# Mutating a nanobody against a Diorhabda spaetzle-like protein

The target was the spaetzle-like protein from Diorhabda.

Target sequence: MVHHHSFVRPHSHCIYSFCRFNSNFFAGSAILFPDDLNFVLDEAPACATDSTYCEEYEDYPEQHLKNLLNWHQMNKNLFRIDVAPLLDTRDDDEEFVCKSRVTTIFPKIAKNTRNAWKIIINQGDNEEYKQGVVVERCLTAGRKCDVIGEKSQYFITACKQKYIYRRLLSLNDVGLPELDSFKLPSACCCSYRRKFDFRFQWRT

Starting nanobody, numbered sequentially rather than by an antibody scheme: QVQLVESGGALVQPGGSLRLSCAASGFTLSIYLVRWYRQAPGKEREWVAGMMQGGRLRSYEDSVKGRFTISRDDARNTVYLQMNSLKPEDTAVYYCNVFMDGDYWGQGTQVTVSS

Predicted complex (target, then binder):
Amino acid sequence: MVHHHSFVRPHSHCIYSFCRFNSNFFAGSAILFPDDLNFVLDEAPACATDSTYCEEYEDYPEQHLKNLLNWHQMNKNLFRIDVAPLLDTRDDDEEFVCKSRVTTIFPKIAKNTRNAWKIIINQGDNEEYKQGVVVERCLTAGRKCDVIGEKSQYFITACKQKYIYRRLLSLNDVGLPELDSFKLPSACCCSYRRKFDFRFQWRT
Amino acid sequence: QVQLVESGGALVQPGGSLRLSCAASGFTLSIYLVRWYRQAPGKEREWVAGMMQGGRLRSYEDSVKGRFTISRDDARNTVYLQMNSLKPEDTAVYYCNVFMDGDYWGQGTQVTVSS
């Protein structure tokens, strides 16, 4: 029996007979082709709303990573967890002009130096094969800095999220381990610029 | 006991289509990384496509993106490579590979694209 596939292209040939509706299927075999998700993504995954990383990723390949870790007997020294931040030397009476949060994250997917998203080896149940990174995220990114005093009248200020690249073990295009550099939140900094144009200072 | 058998290789004209199959036995294919490689005469074996467990993560070499599609039928324990818009440079022996406790390979199937 000759099988004619439903071949219709929108603008190449499909209107030959009568109007074809969209590709709603109501007979024959069900055609369920999930959208392809590359091992390396050019677009941010759904979990990465305004972020450069995710700690949970729906398509994280847990079984493959278990197989990989067992087979390669990977050097455990490649898997490090940053020491908990004792860099917060703030006294109780100190206040920062940009509010931020310092946490340890365990990214499962993140954005590299070429803006590609790659799966990071962070298989959850074994402390020996985790990669933990201390990050600092702005709580008020884009908002004015909490500046006290008279300087606020002369400046336009904004809290800005700063990033650093961290080297982490990830999966390459063929599903094998590869070190790469990933863009992760490092600090929250106040930026400023003067409000005055020099040409408008005649009144003051 | 682990065995991979490729089939479906043929002679086809440029612009044609072909579907390769890789039937697996001795293990459950769906929980492993499965890849297609090809080797043209006088060239090194090169990666073509891969599929992670679960089937949603699929990756392709740049020259075949949009033309080739990797897929899997779990009931038949078989992985496929649908090859469309074939070009003479696609001529090669195609190999199925699975990564388990090492790499396992099939025997290969010959694809020839010529007028």

All structures and effects on binding were computed predictions, and none was measured.

## 1. L57V

When L57V was modeled, the complex was strongly destabilized relative to the starting design. Leu57 in the binder's CDR2 had rested against target Leu37, Phe39, Asp59 and Pro61, whereas the variant could not be placed reliably. Valine is shorter and branches nearer the backbone, so it probably could not fill this largely nonpolar patch.

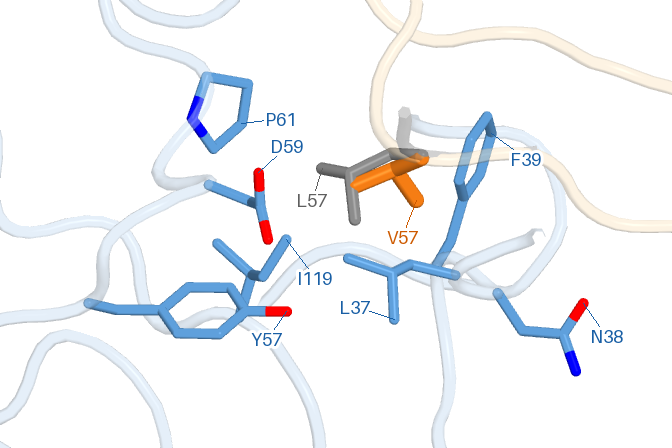
L57V overlaid on the earlier pose near target Leu37, Phe39, Asp59 and Pro61, with the old side chain gray, the new one orange and target residues blue. Each close-up shows one of several predicted models, with close polar atoms joined by dashes; only those that persist from model to model count as bonds in the text.

## 2. F99S

Putting F99S into the binder sharply lowered predicted affinity. Phe99 in CDR3 had lain against target His64, Leu68 and Trp71, and no dependable binding mode emerged without it. A small, polar serine presumably left that aromatic and aliphatic surface uncovered.

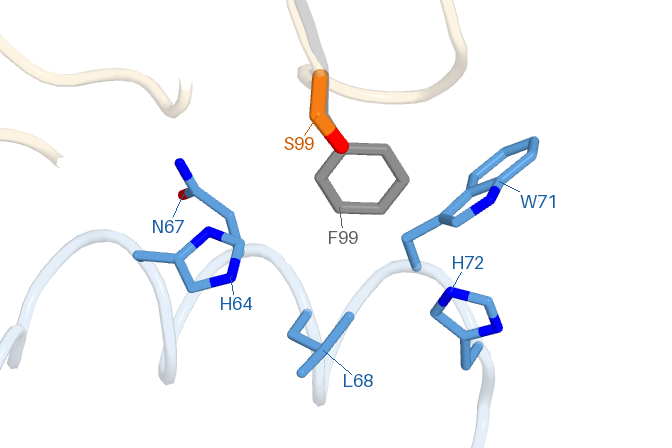
F99S overlaid on the earlier pose, with target His64, Leu68 and Trp71.

## 3. R56E

When introduced into the binder, R56E severely impaired predicted binding. Binder Arg56 had formed a salt bridge with target Asp59 and met target Leu37 through both side-chain packing and a backbone hydrogen bond. The variant's position was uncertain, but reversing the charge likely turned attraction to the aspartate into repulsion.

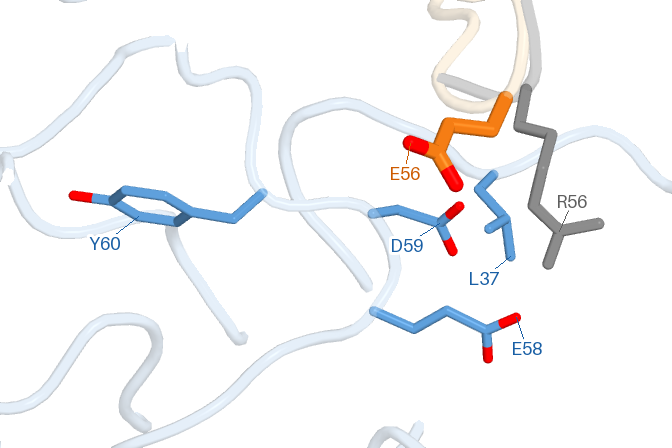
R56E superimposed on the earlier pose, with target Leu37, Glu58 and Asp59.

## 4. L33W

With L33W, the modeled complex was far less stable. Leu33 in CDR1 had fitted among target Phe39, His64 and Gly175. The variant found no convincing fit, perhaps because the indole ring needed more room than the site offered.

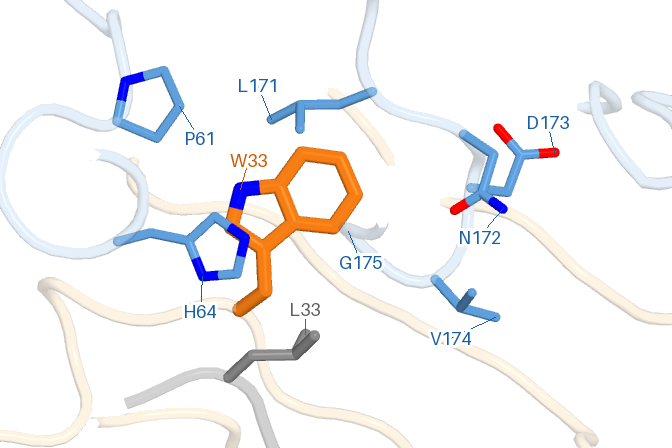
L33W with target Pro61, His64, Leu171 and Gly175.

## 5. L33Q

Predicted affinity fell steeply when L33Q went into the binder. No reliable arrangement replaced the leucine's contacts with target Phe39, His64 and Gly175. Glutamine is close to leucine in size but polar, which suggested that this site was sensitive to polarity as well as bulk.

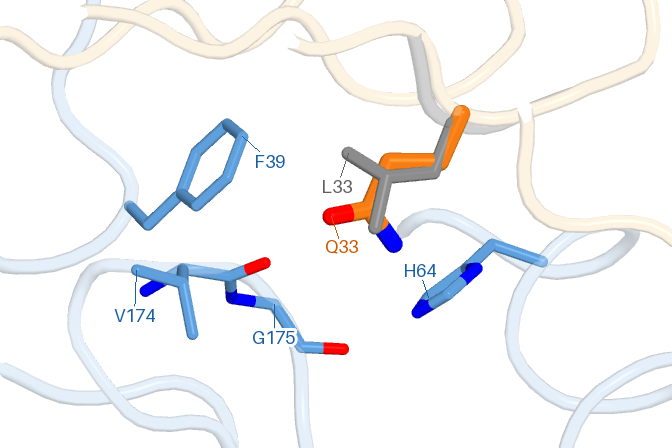
L33Q overlaid on the earlier pose, with target Phe39, His64 and Gly175.

## 6. G55A+M100K

Introducing G55A+M100K improved predicted binding, and this variant replaced the starting design as the running best. Binder position 55 made no lasting target contact with either side chain. Binder Met100 had grazed target Asn67, while Lys100 grazed both Asn67 and Trp71.

The binder also shifted. Its Ile31 came against target Gln63, and its Asp101 gained a backbone hydrogen bond to target Trp71. Binder Trp47 left target Asp173, and binder Arg58 lost its backbone bond with target Asn38. The benefit may have come from this repositioning, but neither mutation was tested alone.

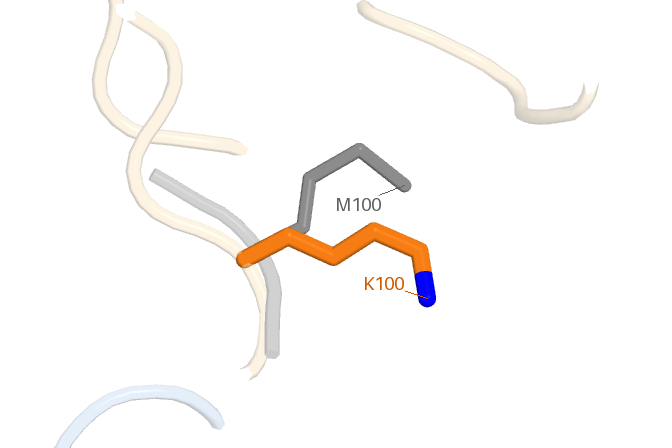
M100K, with no target residue near enough to be drawn.

## 7. Q53G

When Q53G was modeled, the complex was about as stable as before, and the running best was kept. Binder Gln53 had leaned on target Pro61 and Gln63 and hydrogen-bonded to the backbone of Gln63 and His64. Glycine only brushed the latter two, and the bond from binder Asp101 to target Trp71 disappeared. These contacts apparently added little net stability here.

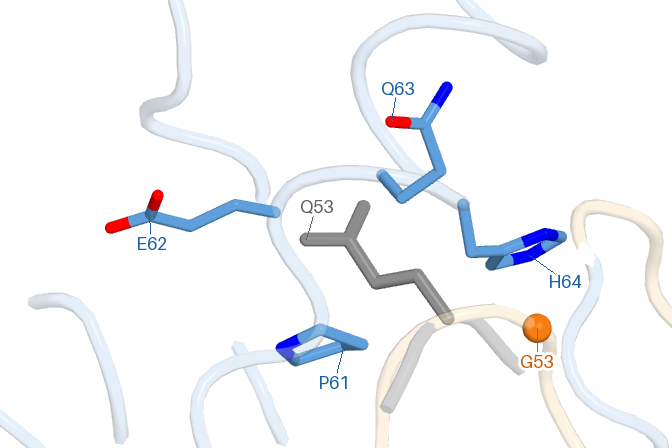
Q53G with target Pro61, Gln63 and His64.

## 8. R58L

Putting R58L into the running best greatly reduced predicted affinity. Binder Arg58 had lain against target Asp36 in a salt bridge and paired its backbone with target Leu37. The variant could not be positioned with confidence. Leucine retains the backbone groups but has no charge, so the missing salt bridge was a likely cause.

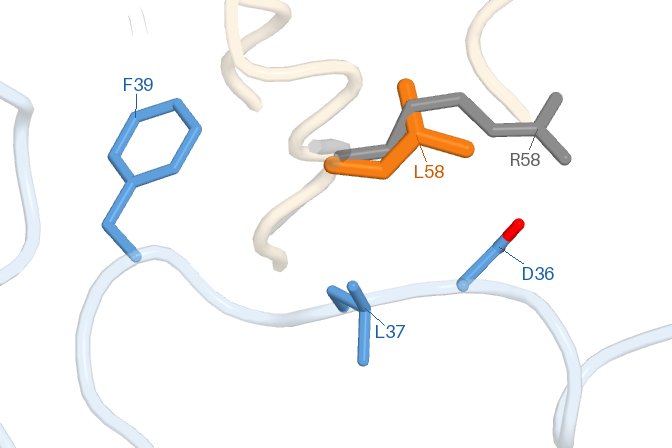
R58L superimposed on the earlier pose, with target Asp36, Leu37 and Phe39.

## 9. L33V+L57V

Introduced together, L33V+L57V badly impaired predicted binding. Both binder leucines had touched target Phe39, with Leu33 also reaching target His64 and Gly175, and Leu57 target Leu37 and Pro61. No trustworthy complex emerged, plausibly because the shorter side chains left gaps. L57V had already been damaging alone, so the share due to L33V remained unknown.

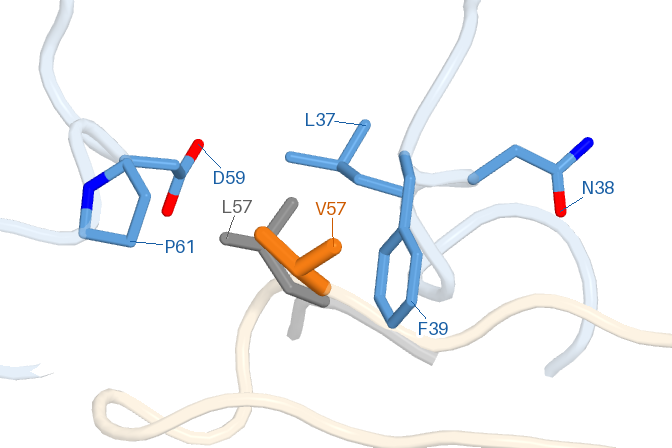
L57V overlaid on the earlier pose, with target Leu37, Phe39 and Pro61.

## 10. S59I+D101T

When S59I+D101T was modeled, the complex was heavily destabilized. Binder Ser59 had sat against target Asn38 and Phe39, and binder Asp101 had made a backbone hydrogen bond to target Trp71. The variant had no well-defined placement. Isoleucine may have crowded the interface, or threonine may have reshaped CDR3, but their effects could not be separated.

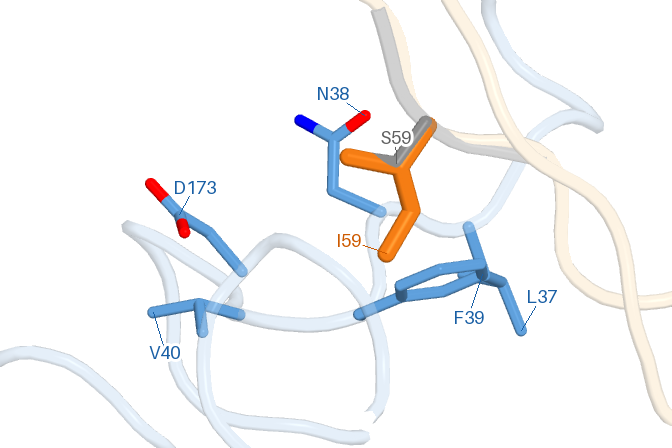
S59I overlaid on the earlier pose, with target Asn38, Phe39 and Asp173.

## 11. G54N

Predicted affinity rose when G54N went into the binder, and this variant, still carrying G55A+M100K, became the running best. Gly54 in CDR2 had made no persistent contact, whereas Asn54 hydrogen-bonded to target Asp59. An amide donor suits a carboxylate, and the new bond seemingly outweighed two losses: the packing of binder Arg56 against Asp59, although their salt bridge survived, and the bond from binder Asp101 to target Trp71.

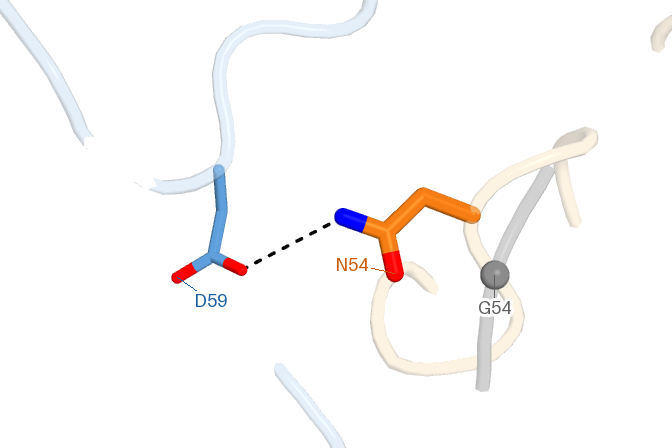
G54N with target Asp59.

## 12. Y32D

When introduced into the new running best, Y32D greatly weakened predicted binding. Tyr32 in CDR1 had rested on target Asn67, and aspartate hydrogen-bonded to it instead. Binder Ile31, Arg35 and Gln53 lost contacts with target Asn67, Leu176 and Gln63, respectively. Gains elsewhere, including a salt bridge from binder Arg56 to target Asp35, did not compensate. The broad ring probably helped seat the loop against the target helix.

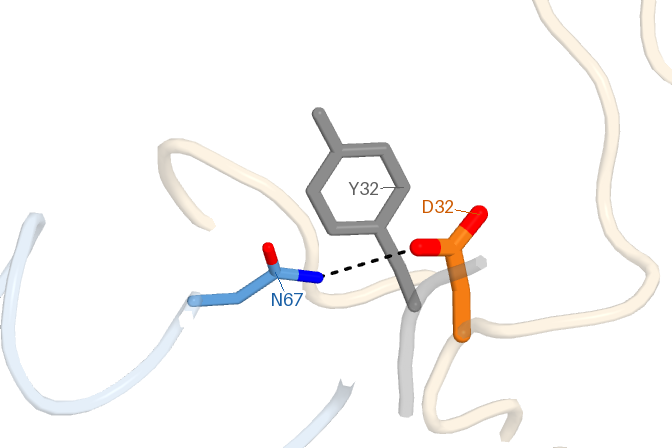
Y32D with target Asn67.

## 13. I31S+Q53G

With I31S+Q53G, the modeled complex was less stable. Binder Ile31 and Gln53 had both pressed against target Gln63, and Ile31 had made a backbone hydrogen bond to target Asn67. Serine only skimmed that helix, and glycine held no contact. Reduced coverage of the helix likely explained the decline, even though binder Arg56 gained contacts with target Asp35 and Asp59.

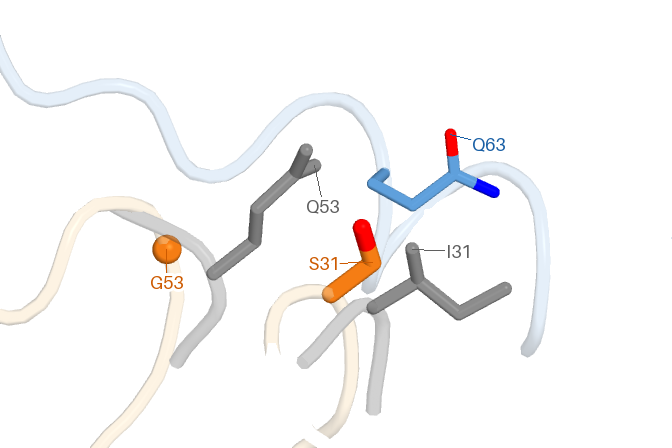
I31S+Q53G with target Gln63.

## 14. L33F+G50N

Putting L33F+G50N into the binder caused a large drop in predicted affinity. Binder Leu33 had nestled against target Phe39, His64 and Gly175, with binder Gly50 just within reach of Phe39. The variant gave no credible binding geometry. Enlarging both residues may have overfilled the space around that ring, though neither could be blamed individually.

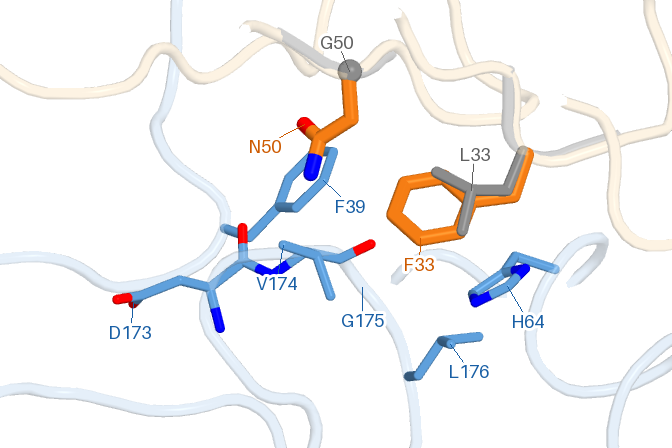
L33F+G50N superimposed on the earlier pose, with target Phe39, His64 and Gly175.

## 15. I31S

Introduced alone, I31S severely impaired predicted binding. Serine made only glancing contact with target Gln63 and Asn67, which isoleucine had engaged. Binder Gln53 also left Gln63, and binder Arg35 and Phe99 left target Leu176, although binder Trp47 regained target Asp173. The isoleucine therefore seemed to steady the wider interface. The contacts did not clearly explain why the loss had been milder alongside Q53G.

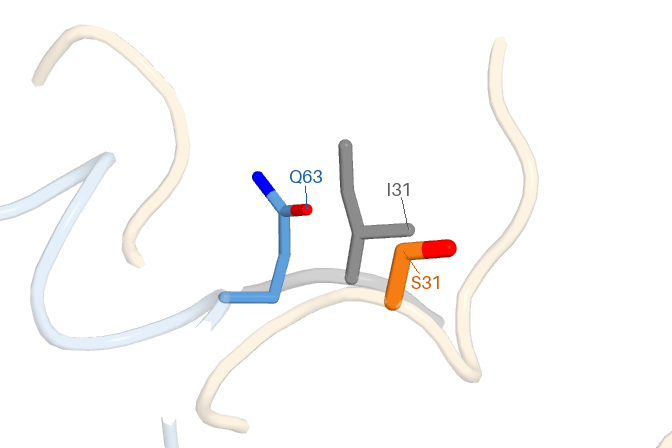
I31S with target Gln63.

## 16. M52L

When M52L was modeled, the complex was strongly destabilized. Leucine at this CDR2 position touched the same target residues as methionine: Phe39, Pro61 and His64. The binder moved, however, gaining hydrogen bonds to the backbone of target Asn38 and Asp173, while its Ile31 left target Gln63 and its Arg35 and Phe99 left target Leu176. Flexible, unbranched methionine may have allowed a fit that branched leucine could not.

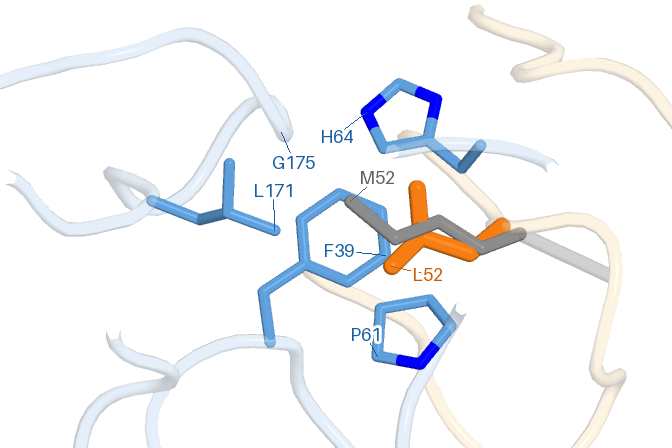
M52L with the old binder overlaid on the new pose, near target Phe39, Pro61 and His64.

## 17. R56V

Predicted affinity fell sharply when R56V went into the binder. Binder Arg56 had hydrogen-bonded to the backbone of target Asp35 and Leu37 and formed a salt bridge with target Asp59. The variant could not be placed reliably. Together with R56E, this suggested that the position needed arginine's reach and positive charge, beyond simply avoiding an acid.

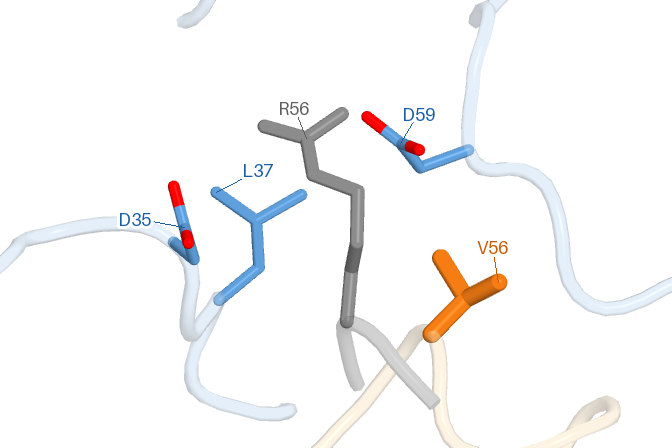
R56V overlaid on the earlier pose, with target Asp35, Leu37 and Asp59.

## The final design and the target's preferences

The overall best was variant 11, carrying G54N+G55A+M100K. Its predicted binding was far better than that of the starting design, with moderate confidence in the modeled interface.

Final sequence: QVQLVESGGALVQPGGSLRLSCAASGFTLSIYLVRWYRQAPGKEREWVAGMMQNARLRSYEDSVKGRFTISRDDARNTVYLQMNSLKPEDTAVYYCNVFKDGDYWGQGTQVTVSS

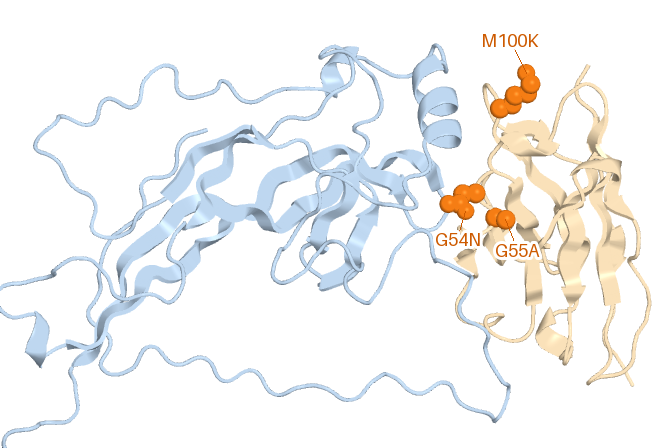
The whole final complex, with the target pale blue, the binder pale orange and the G54N+G55A+M100K side chains as orange spheres.

The predictions favored a closely fitted nonpolar center, with binder Leu33, Met52 and Leu57 around target Phe39. Along the target helix, they favored substantial hydrophobic or aromatic side chains: binder Ile31 against target Gln63, Tyr32 against target Asn67, and Phe99 against target Leu68 and nearby Trp71 and Leu176.

The target's acidic loops were best matched by positive charges and hydrogen-bond donors, with binder Arg56 and Asn54 facing target Asp59 and binder Arg58 facing target Asp36. Binder Ala55 and Lys100 were favored as a pair despite little direct contact, and position 53 tolerated glycine.

The predictions argued against replacing either arginine, adding bulk or polarity at binder position 33, shortening position 57, branching position 52, or putting small polar residues at positions 31, 32 or 99.